Target, the UPF0102 protein CVV42_18390 from an unclassified member of Candidatus Riflebacteria (possibly one domain of it): MSEARKQLGNRGEDLALTHLEALGMRLVDRNYRWRGGEIDLIMRDGNILVFAEVRSKSGVGHGTPLETINYKKRRQIERCARQYLAHKKVSPDVCCRFDAVGVLIQKDGSVKIEHIPDAFRLGE

Starting binder, a 65-residue minibinder: MSEEEKINFLEFLYDQEIIDKKDLDELIEQVKNGNYKGFEYYYRIVFPGFEESFEEFLERKRRRQ

Backbone model:
Amino acid sequence: MSEARKQLGNRGEDLALTHLEALGMRLVDRNYRWRGGEIDLIMRDGNILVFAEVRSKSGVGHGTPLETINYKKRRQIERCARQYLAHKKVSPDVCCRFDAVGVLIQKDGSVKIEHIPDAFRLGE
Amino acid sequence: MSEEEKINFLEFLYDQEIIDKKDLDELIEQVKNGNYKGFEYYYRIVFPGFEESFEEFLERKRRRQ
């Protein structure tokens, strides 16, 4: 992975975090890794635990950032979230959801964020 | 699920690094004493996303025994 792509990913994740915090969410964990997957951001929105997938693109890329979240990637995120809940022994009463956050960094340096709350849920 | 099947699933959780050895031992003891709350928590949270992996675990365990 090139240094430029690493910097894009890091910047996109920081911008997504700032966006979610501006909505009143609190950061719980970041870049959570398990042998079978990774979750970019884990947030609290009140009593709801939110697993956020962050996708970034520059203005020289193709399409929107979120068009690339396919079924296979959703399954990986879902499995990692299930592992997280079990490993951290999260209360069975806690509601969970999955958000997708697209970060487009345009050529002039401006940023557009596409946030899809509740993009999918566990099990269904 | 039989008691044996529940214990196999708990061992699978340990194999997958979802729970540690202390948790595994405690959960197995609970199941043997008829307390399924801990097992049911993990089963509901984990099994729907791990069905194929659990089957593979059972096959590996059978081959070793």

The site centers on a helical stretch of the target that carries R79, R82, Q83, L85 and A86. The target's K89, V90 and P92 follow in a loop, and its W34 and R35 lie alongside. The surface thus mixes positive charge with nonpolar patches. The binder meets it with residues from four helices and the loops between them.

Every structure and every effect on binding described here comes from computation, not from experiment. Each variant makes one edit to the binder and is compared with the best design so far.

## Position 46: valine to asparagine

V46->N seems, in the prediction, to hurt binding badly. V46, in binder helix 3, only grazes the target's R82 and A86, yet with asparagine there the model finds no reliable complex. So little contact does not explain so large a loss. Perhaps valine supports the binder's own packing, which a polar amide would do poorly.

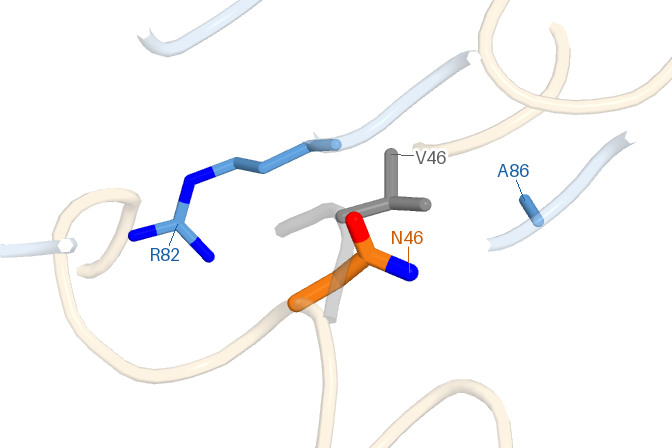
V46->N near the target's R82 and A86, with the old side chain in gray, the new one in orange and target residues in blue. Throughout, dashed lines are the polar contacts of just the one model drawn; only those that persist from model to model count as bonds in the text.

## Position 50: phenylalanine to methionine

Let's talk about F50->M. It is predicted to weaken binding greatly. F50, in binder helix 4, rests against the target's W34 and R79, and the methionine variant has no trustworthy placement. An aromatic ring offers a rigid, flat face to both tryptophan and arginine, which a flexible chain probably cannot imitate.

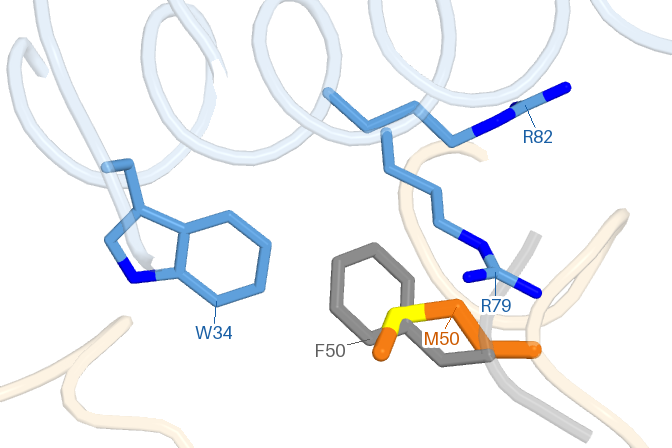
F50->M with the target's W34, R79 and R82.

## Position 18: isoleucine to tyrosine

It would seem that I18->Y leaves predicted affinity much lower. I18 sits in the loop after binder helix 1 and leans on the target's Q83. With tyrosine, the binder no longer docks convincingly. A long ring with a polar tip may not fit where a compact aliphatic group does.

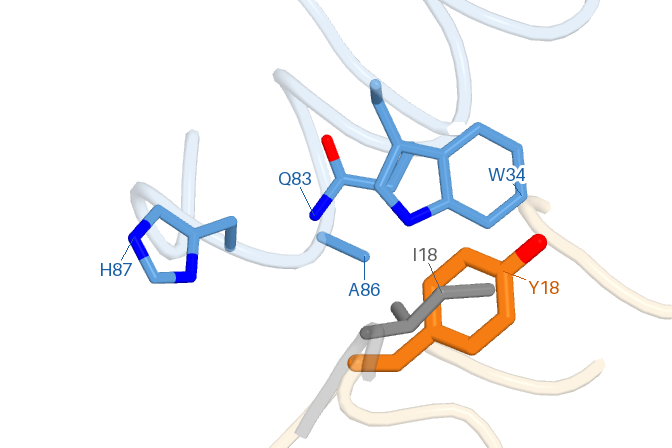
I18->Y among the target's W34, Q83, A86 and H87.

## Position 49: glycine to serine

G49->S on the binder moves predicted binding up from the best design so far. G49, in the loop before helix 4, offers only a backbone hydrogen bond to the target's R79. Serine hydrogen-bonds to the target's E78 and R82 and packs against E78 and R79. A small side chain appears to use space that glycine leaves empty. This edit is carried forward.

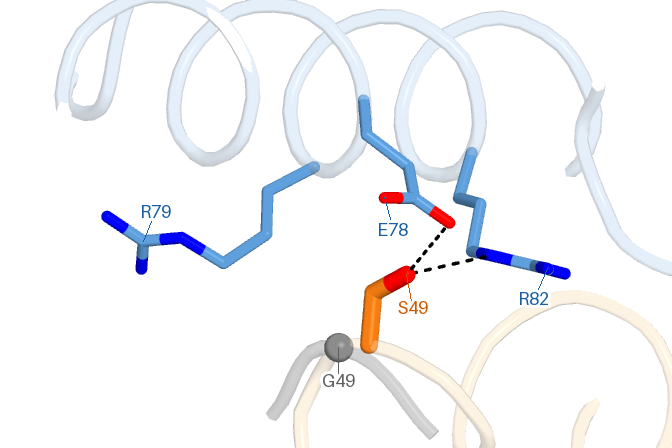
G49->S beside the target's E78, R79 and R82.

## Position 50: phenylalanine to isoleucine

F50->I seems to hurt modelled binding severely. The binder gives up the ring that lies against the target's W34 and R79, and no dependable complex emerges. Isoleucine and methionine are both hydrophobic and both fall far short, which suggests that this spot needs the size and flatness of phenylalanine.

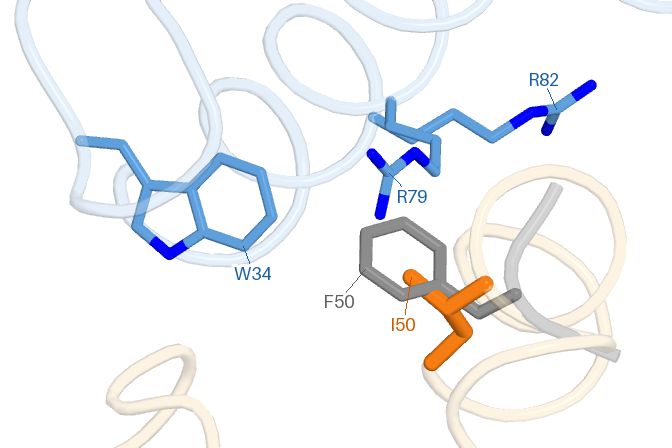
F50->I, with the variant laid onto the earlier design's pose, next to the target's W34, R79 and R82.

## Position 49: serine to valine

Consider S49->V. It is expected to weaken binding sharply. The binder's serine fits closely among the target's E78, R79 and R82, whereas valine leaves the binding arrangement uncertain. Its branched side chain may crowd those residues or strain the loop. It also lacks a hydroxyl, and this variant alone cannot separate these explanations.

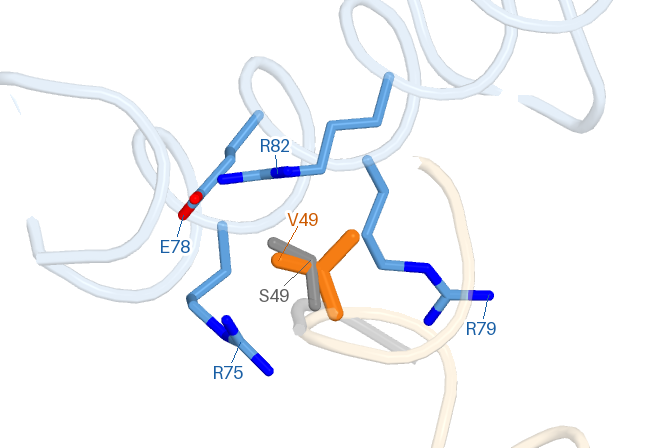
S49->V with the target's R75, E78, R79 and R82.

## Position 42: tyrosine to lysine

It would seem that Y42->K leaves computed affinity far lower. Y42, in binder helix 3, covers the target's A86, and the lysine variant cannot be placed with confidence. A small nonpolar residue like alanine pairs well with a broad ring. Lysine probably covers it poorly, and it adds positive charge near the target's K89.

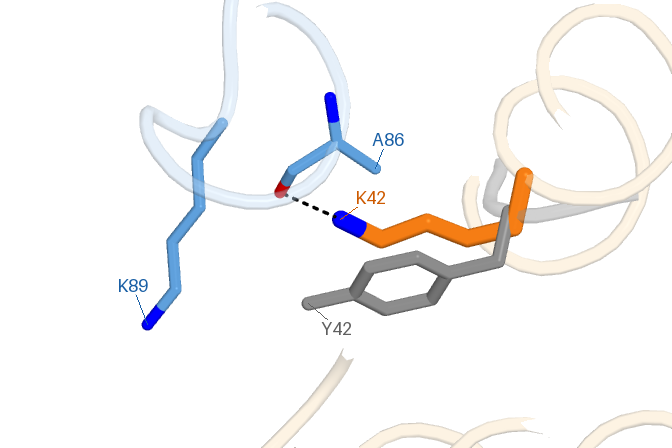
Y42->K near the target's A86 and K89.

## Position 18: isoleucine to histidine

I18->H on the binder sends predicted binding steeply down. In the best design so far, I18 packs against the target's Q83 and its backbone hydrogen-bonds to the target's H87. Histidine yields no credible docking. It is smaller than tyrosine but fares poorly too, so the trouble may be a flat, partly polar ring where an aliphatic shape fits.

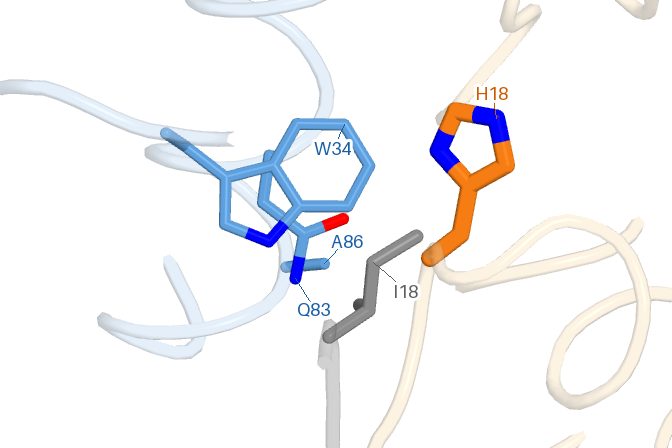
I18->H with the target's W34, Q83 and A86.

## Position 53: serine to proline

S53->P seems to help binding in the model. S53, in binder helix 4, by now only brushes the target's R79, while proline packs against it. Nearby, the binder gains a backbone hydrogen bond from S49 and a salt bridge from E51, both to the target's R75. Proline restricts the backbone and is often tolerated near the start of a helix, so it may set this segment in a favorable position. The edit is kept.

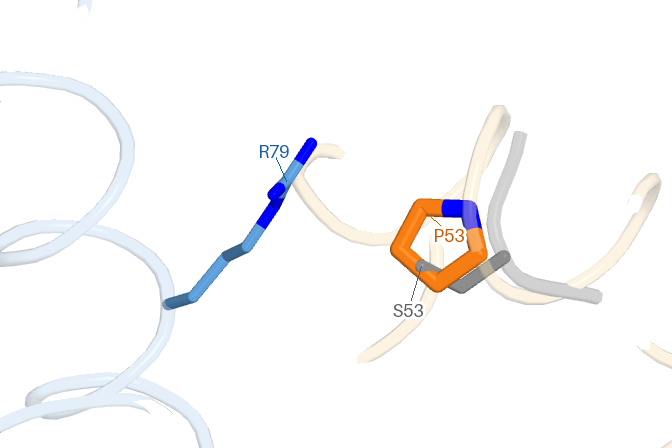
S53->P beside the target's R79.

## Position 51: glutamate to aspartate

Now take E51->D. It is predicted to weaken binding. Either acid at this spot in binder helix 4 forms a salt bridge with the target's R75, but with aspartate the binder's S49 loses its backbone hydrogen bond to that arginine. The shorter side chain plausibly holds R75 in a different position. Keeping a charge does not guarantee keeping the geometry around it, and E51 stays.

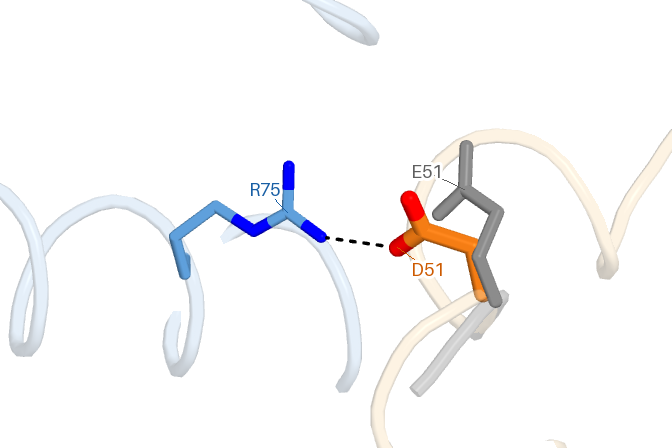
E51->D with the target's R75.

## Position 41: tyrosine to leucine

It would seem that Y41->L leaves predicted affinity a great deal lower. Y41, in binder helix 3, hydrogen-bonds to the backbone of the target's L85 and V90 and packs against its K89, V90 and P92. Leucine retains only the P92 contact, and the binder shifts on the target. Tyrosine likely serves as an anchor, with its ring against the loop and its hydroxyl reaching the backbone. Leucine has neither that reach nor a polar tip.

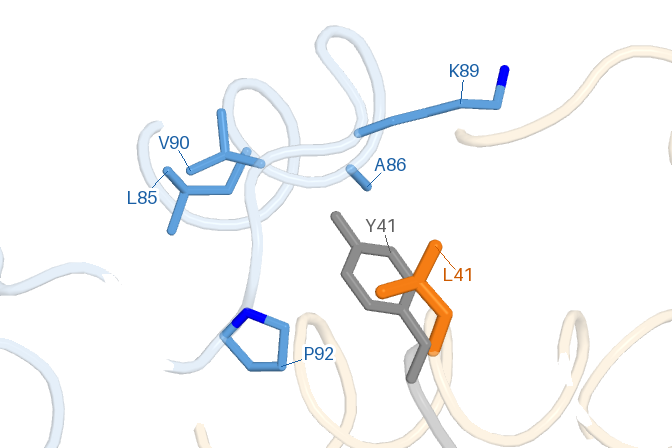
Y41->L among the target's L85, A86, K89, V90 and P92.

## Position 16: glutamine to methionine

Q16->M on the binder brings predicted binding up. Q16, in helix 1, holds the target's W34 through a backbone hydrogen bond. Methionine keeps that bond and also packs against the tryptophan, while the binder's E52 gains a salt bridge with the target's R79. Methionine is about as long as glutamine but nonpolar, which probably suits the indole ring better. This becomes the best design so far.

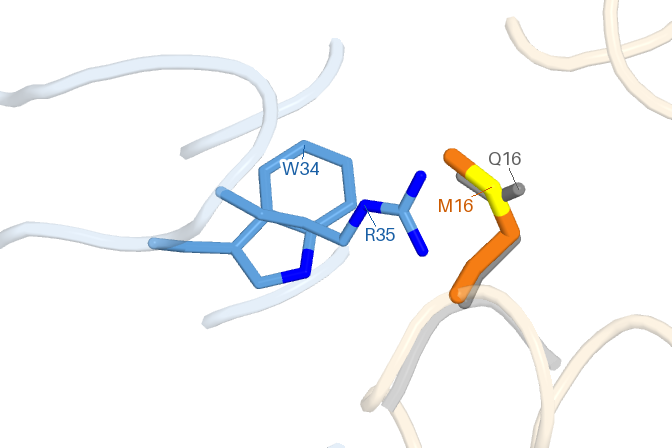
Q16->M next to the target's W34 and R35.

## Position 49: serine to alanine

S49->A seems not to matter much for predicted binding. At this stage the binder's serine has a backbone hydrogen bond to the target's R79 and a hydrogen bond to its R82. Alanine keeps the former, loses the latter and packs against the target's E78 and R79. The salt bridge from the binder's R44 to the target's D93 also disappears.

The hydroxyl therefore looks dispensable. Taken with glycine and valine, this suggests that the position wants a side chain, but a small one. S49 is retained.

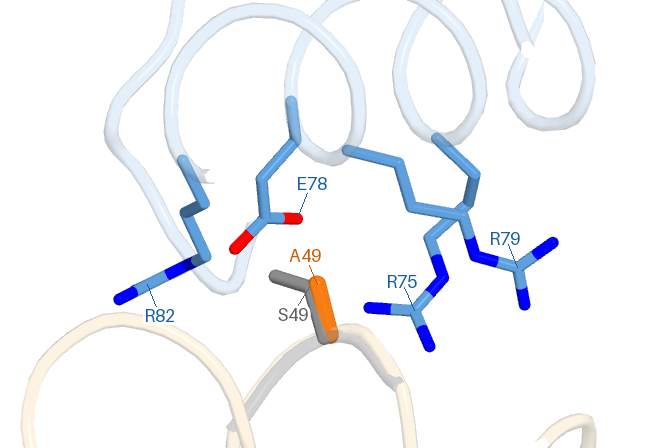
S49->A with the target's R75, E78, R79 and R82.

## Position 23: aspartate to glutamate

Let's look at D23->E. It leaves modelled binding essentially unchanged. Both acids reach from binder helix 2 to form a salt bridge with the target's K89. Elsewhere, the binder's I18 trades packing on the target's Q83 for packing on W34, and the binder's Y42 gains a hydrogen bond to K89. The flexible lysine can presumably meet an acid of either length. D23 remains.

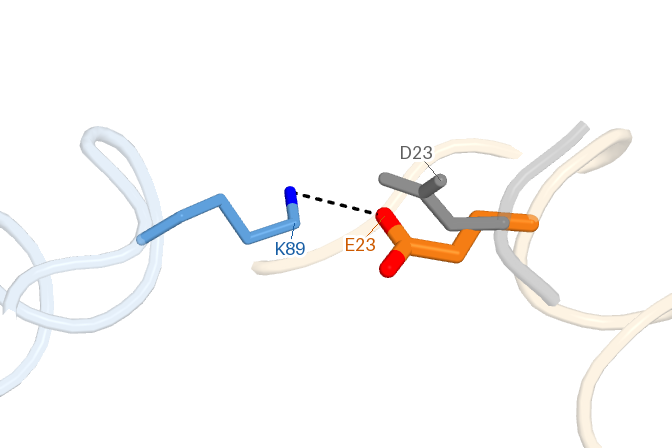
D23->E with the target's K89.

## Position 53: proline to isoleucine

It would seem that P53->I leaves computed affinity lower. Both binder residues pack against the target's R79, so the contacts do not account for the difference. Since proline outperforms both serine and isoleucine, its effect on the backbone may matter more than nonpolar contact alone. P53 stays.

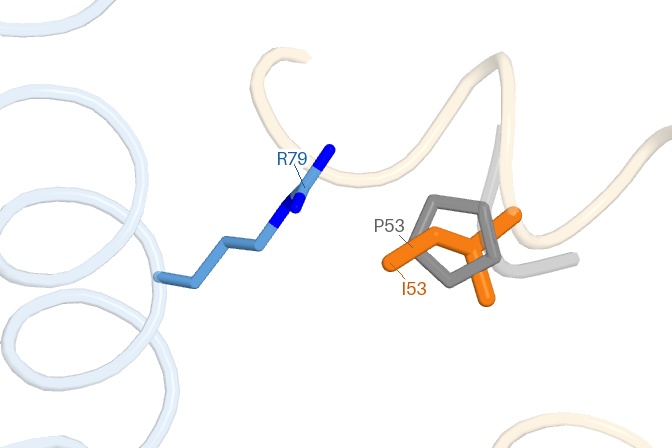
P53->I beside the target's R79.

## Position 40: glutamate to asparagine

E40->N on the binder leaves predicted binding about level with the best design so far. Neither residue at this position in helix 3 makes lasting contact with the target. Although the site is rich in positive charge, this acid has no steady partner there and apparently contributes little. The edit is not carried forward.

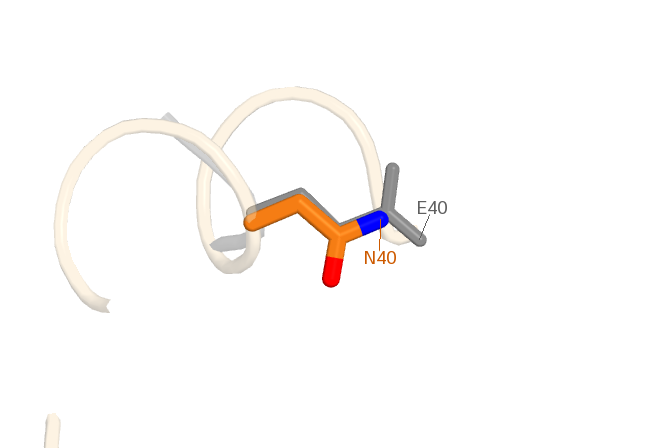
E40->N, with no target residue close enough to be drawn.

## Position 45: isoleucine to glutamate

I45->E seems to hurt predicted binding heavily. I45, in binder helix 3, packs against the target's L85, A86 and P92 and has a backbone hydrogen bond to its R82. Glutamate keeps that bond and adds a salt bridge with R82, but gives up the packing. The binder's Y41 also loses its hold on the target's L85 backbone and K89.

Around the target's R35, the binder's D15 gains a salt bridge, its E17 loses contact, and its R60 brings a like charge close. The new ion pairs apparently cannot make up for putting a carboxylate on a nonpolar patch and loosening the tyrosine next to it.

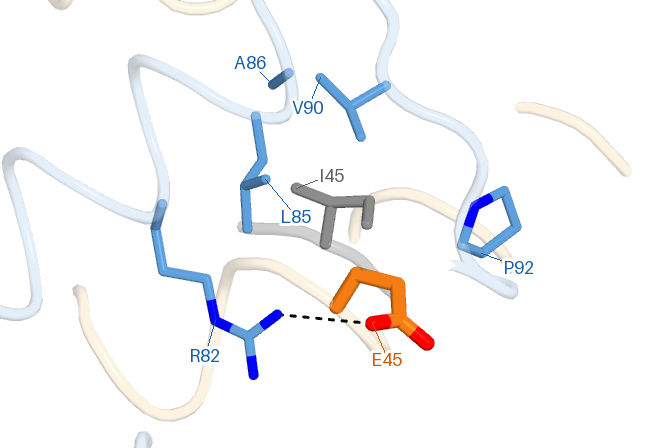
I45->E among the target's R82, L85, A86, V90 and P92.

## Position 42: tyrosine to arginine

Let's talk about Y42->R. It is expected to reduce binding drastically. The binder's tyrosine lies over the target's A86, and with arginine no convincing complex forms in the model. Arginine has a flat end group, yet it shares lysine's poor result. Positive charge near the target's K89, loss of the aromatic ring, or both could be responsible.

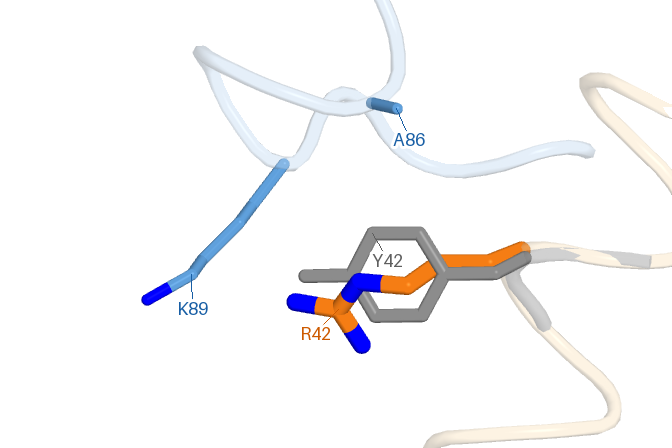
Y42->R near the target's A86 and K89.

## The resulting design

The best design overall carries G49->S, S53->P and Q16->M. It is predicted to bind far better than the starting binder, and its interface is modelled with confidence.

Its sequence is: MSEEEKINFLEFLYDMEIIDKKDLDELIEQVKNGNYKGFEYYYRIVFPSFEEPFEEFLERKRRRQ

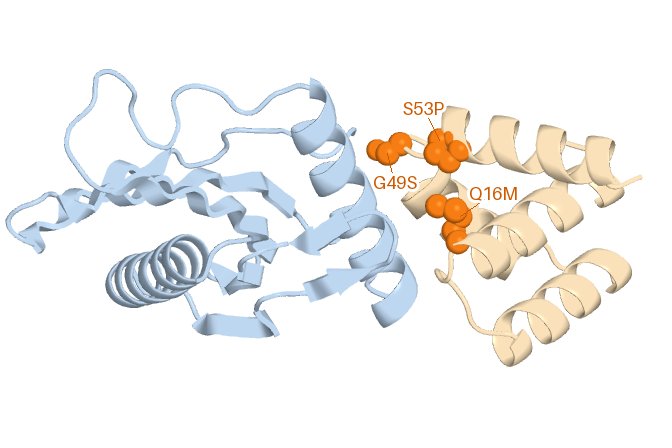
The whole final complex, with the target in pale blue, the binder in pale orange and the side chains that differ from the start as orange spheres.

## What this target wants from a binder

The predictions favor an interface carried by aromatic and aliphatic side chains. On the binder, tyrosine at 41 reaches the backbone of the target's L85 and V90, tyrosine at 42 covers A86, and isoleucine at 45 fills the patch formed by L85, A86 and P92. Phenylalanine at 50 lies against the target's W34 and R79, and isoleucine at 18 against its Q83. Valine at 46 is also worth keeping, despite its light contact.

Around these, the models prefer methionine at binder position 16 against the target's W34, a small residue such as serine or alanine at 49, and proline at 53 beside the target's R79. Acids suit the spots that face the target's basic residues: glutamate rather than aspartate at 51 for R75, and either one at 23 for K89. Position 40 tolerates losing its charge.

The predictions argue against polar rings at 18, leucine at 41, positive charge at 42, asparagine at 46, a branched residue like valine at 49, and nonaromatic replacements at 50. Although the target is rich in arginine, they also favor keeping the nonpolar packing at 45 over trading it for a salt bridge.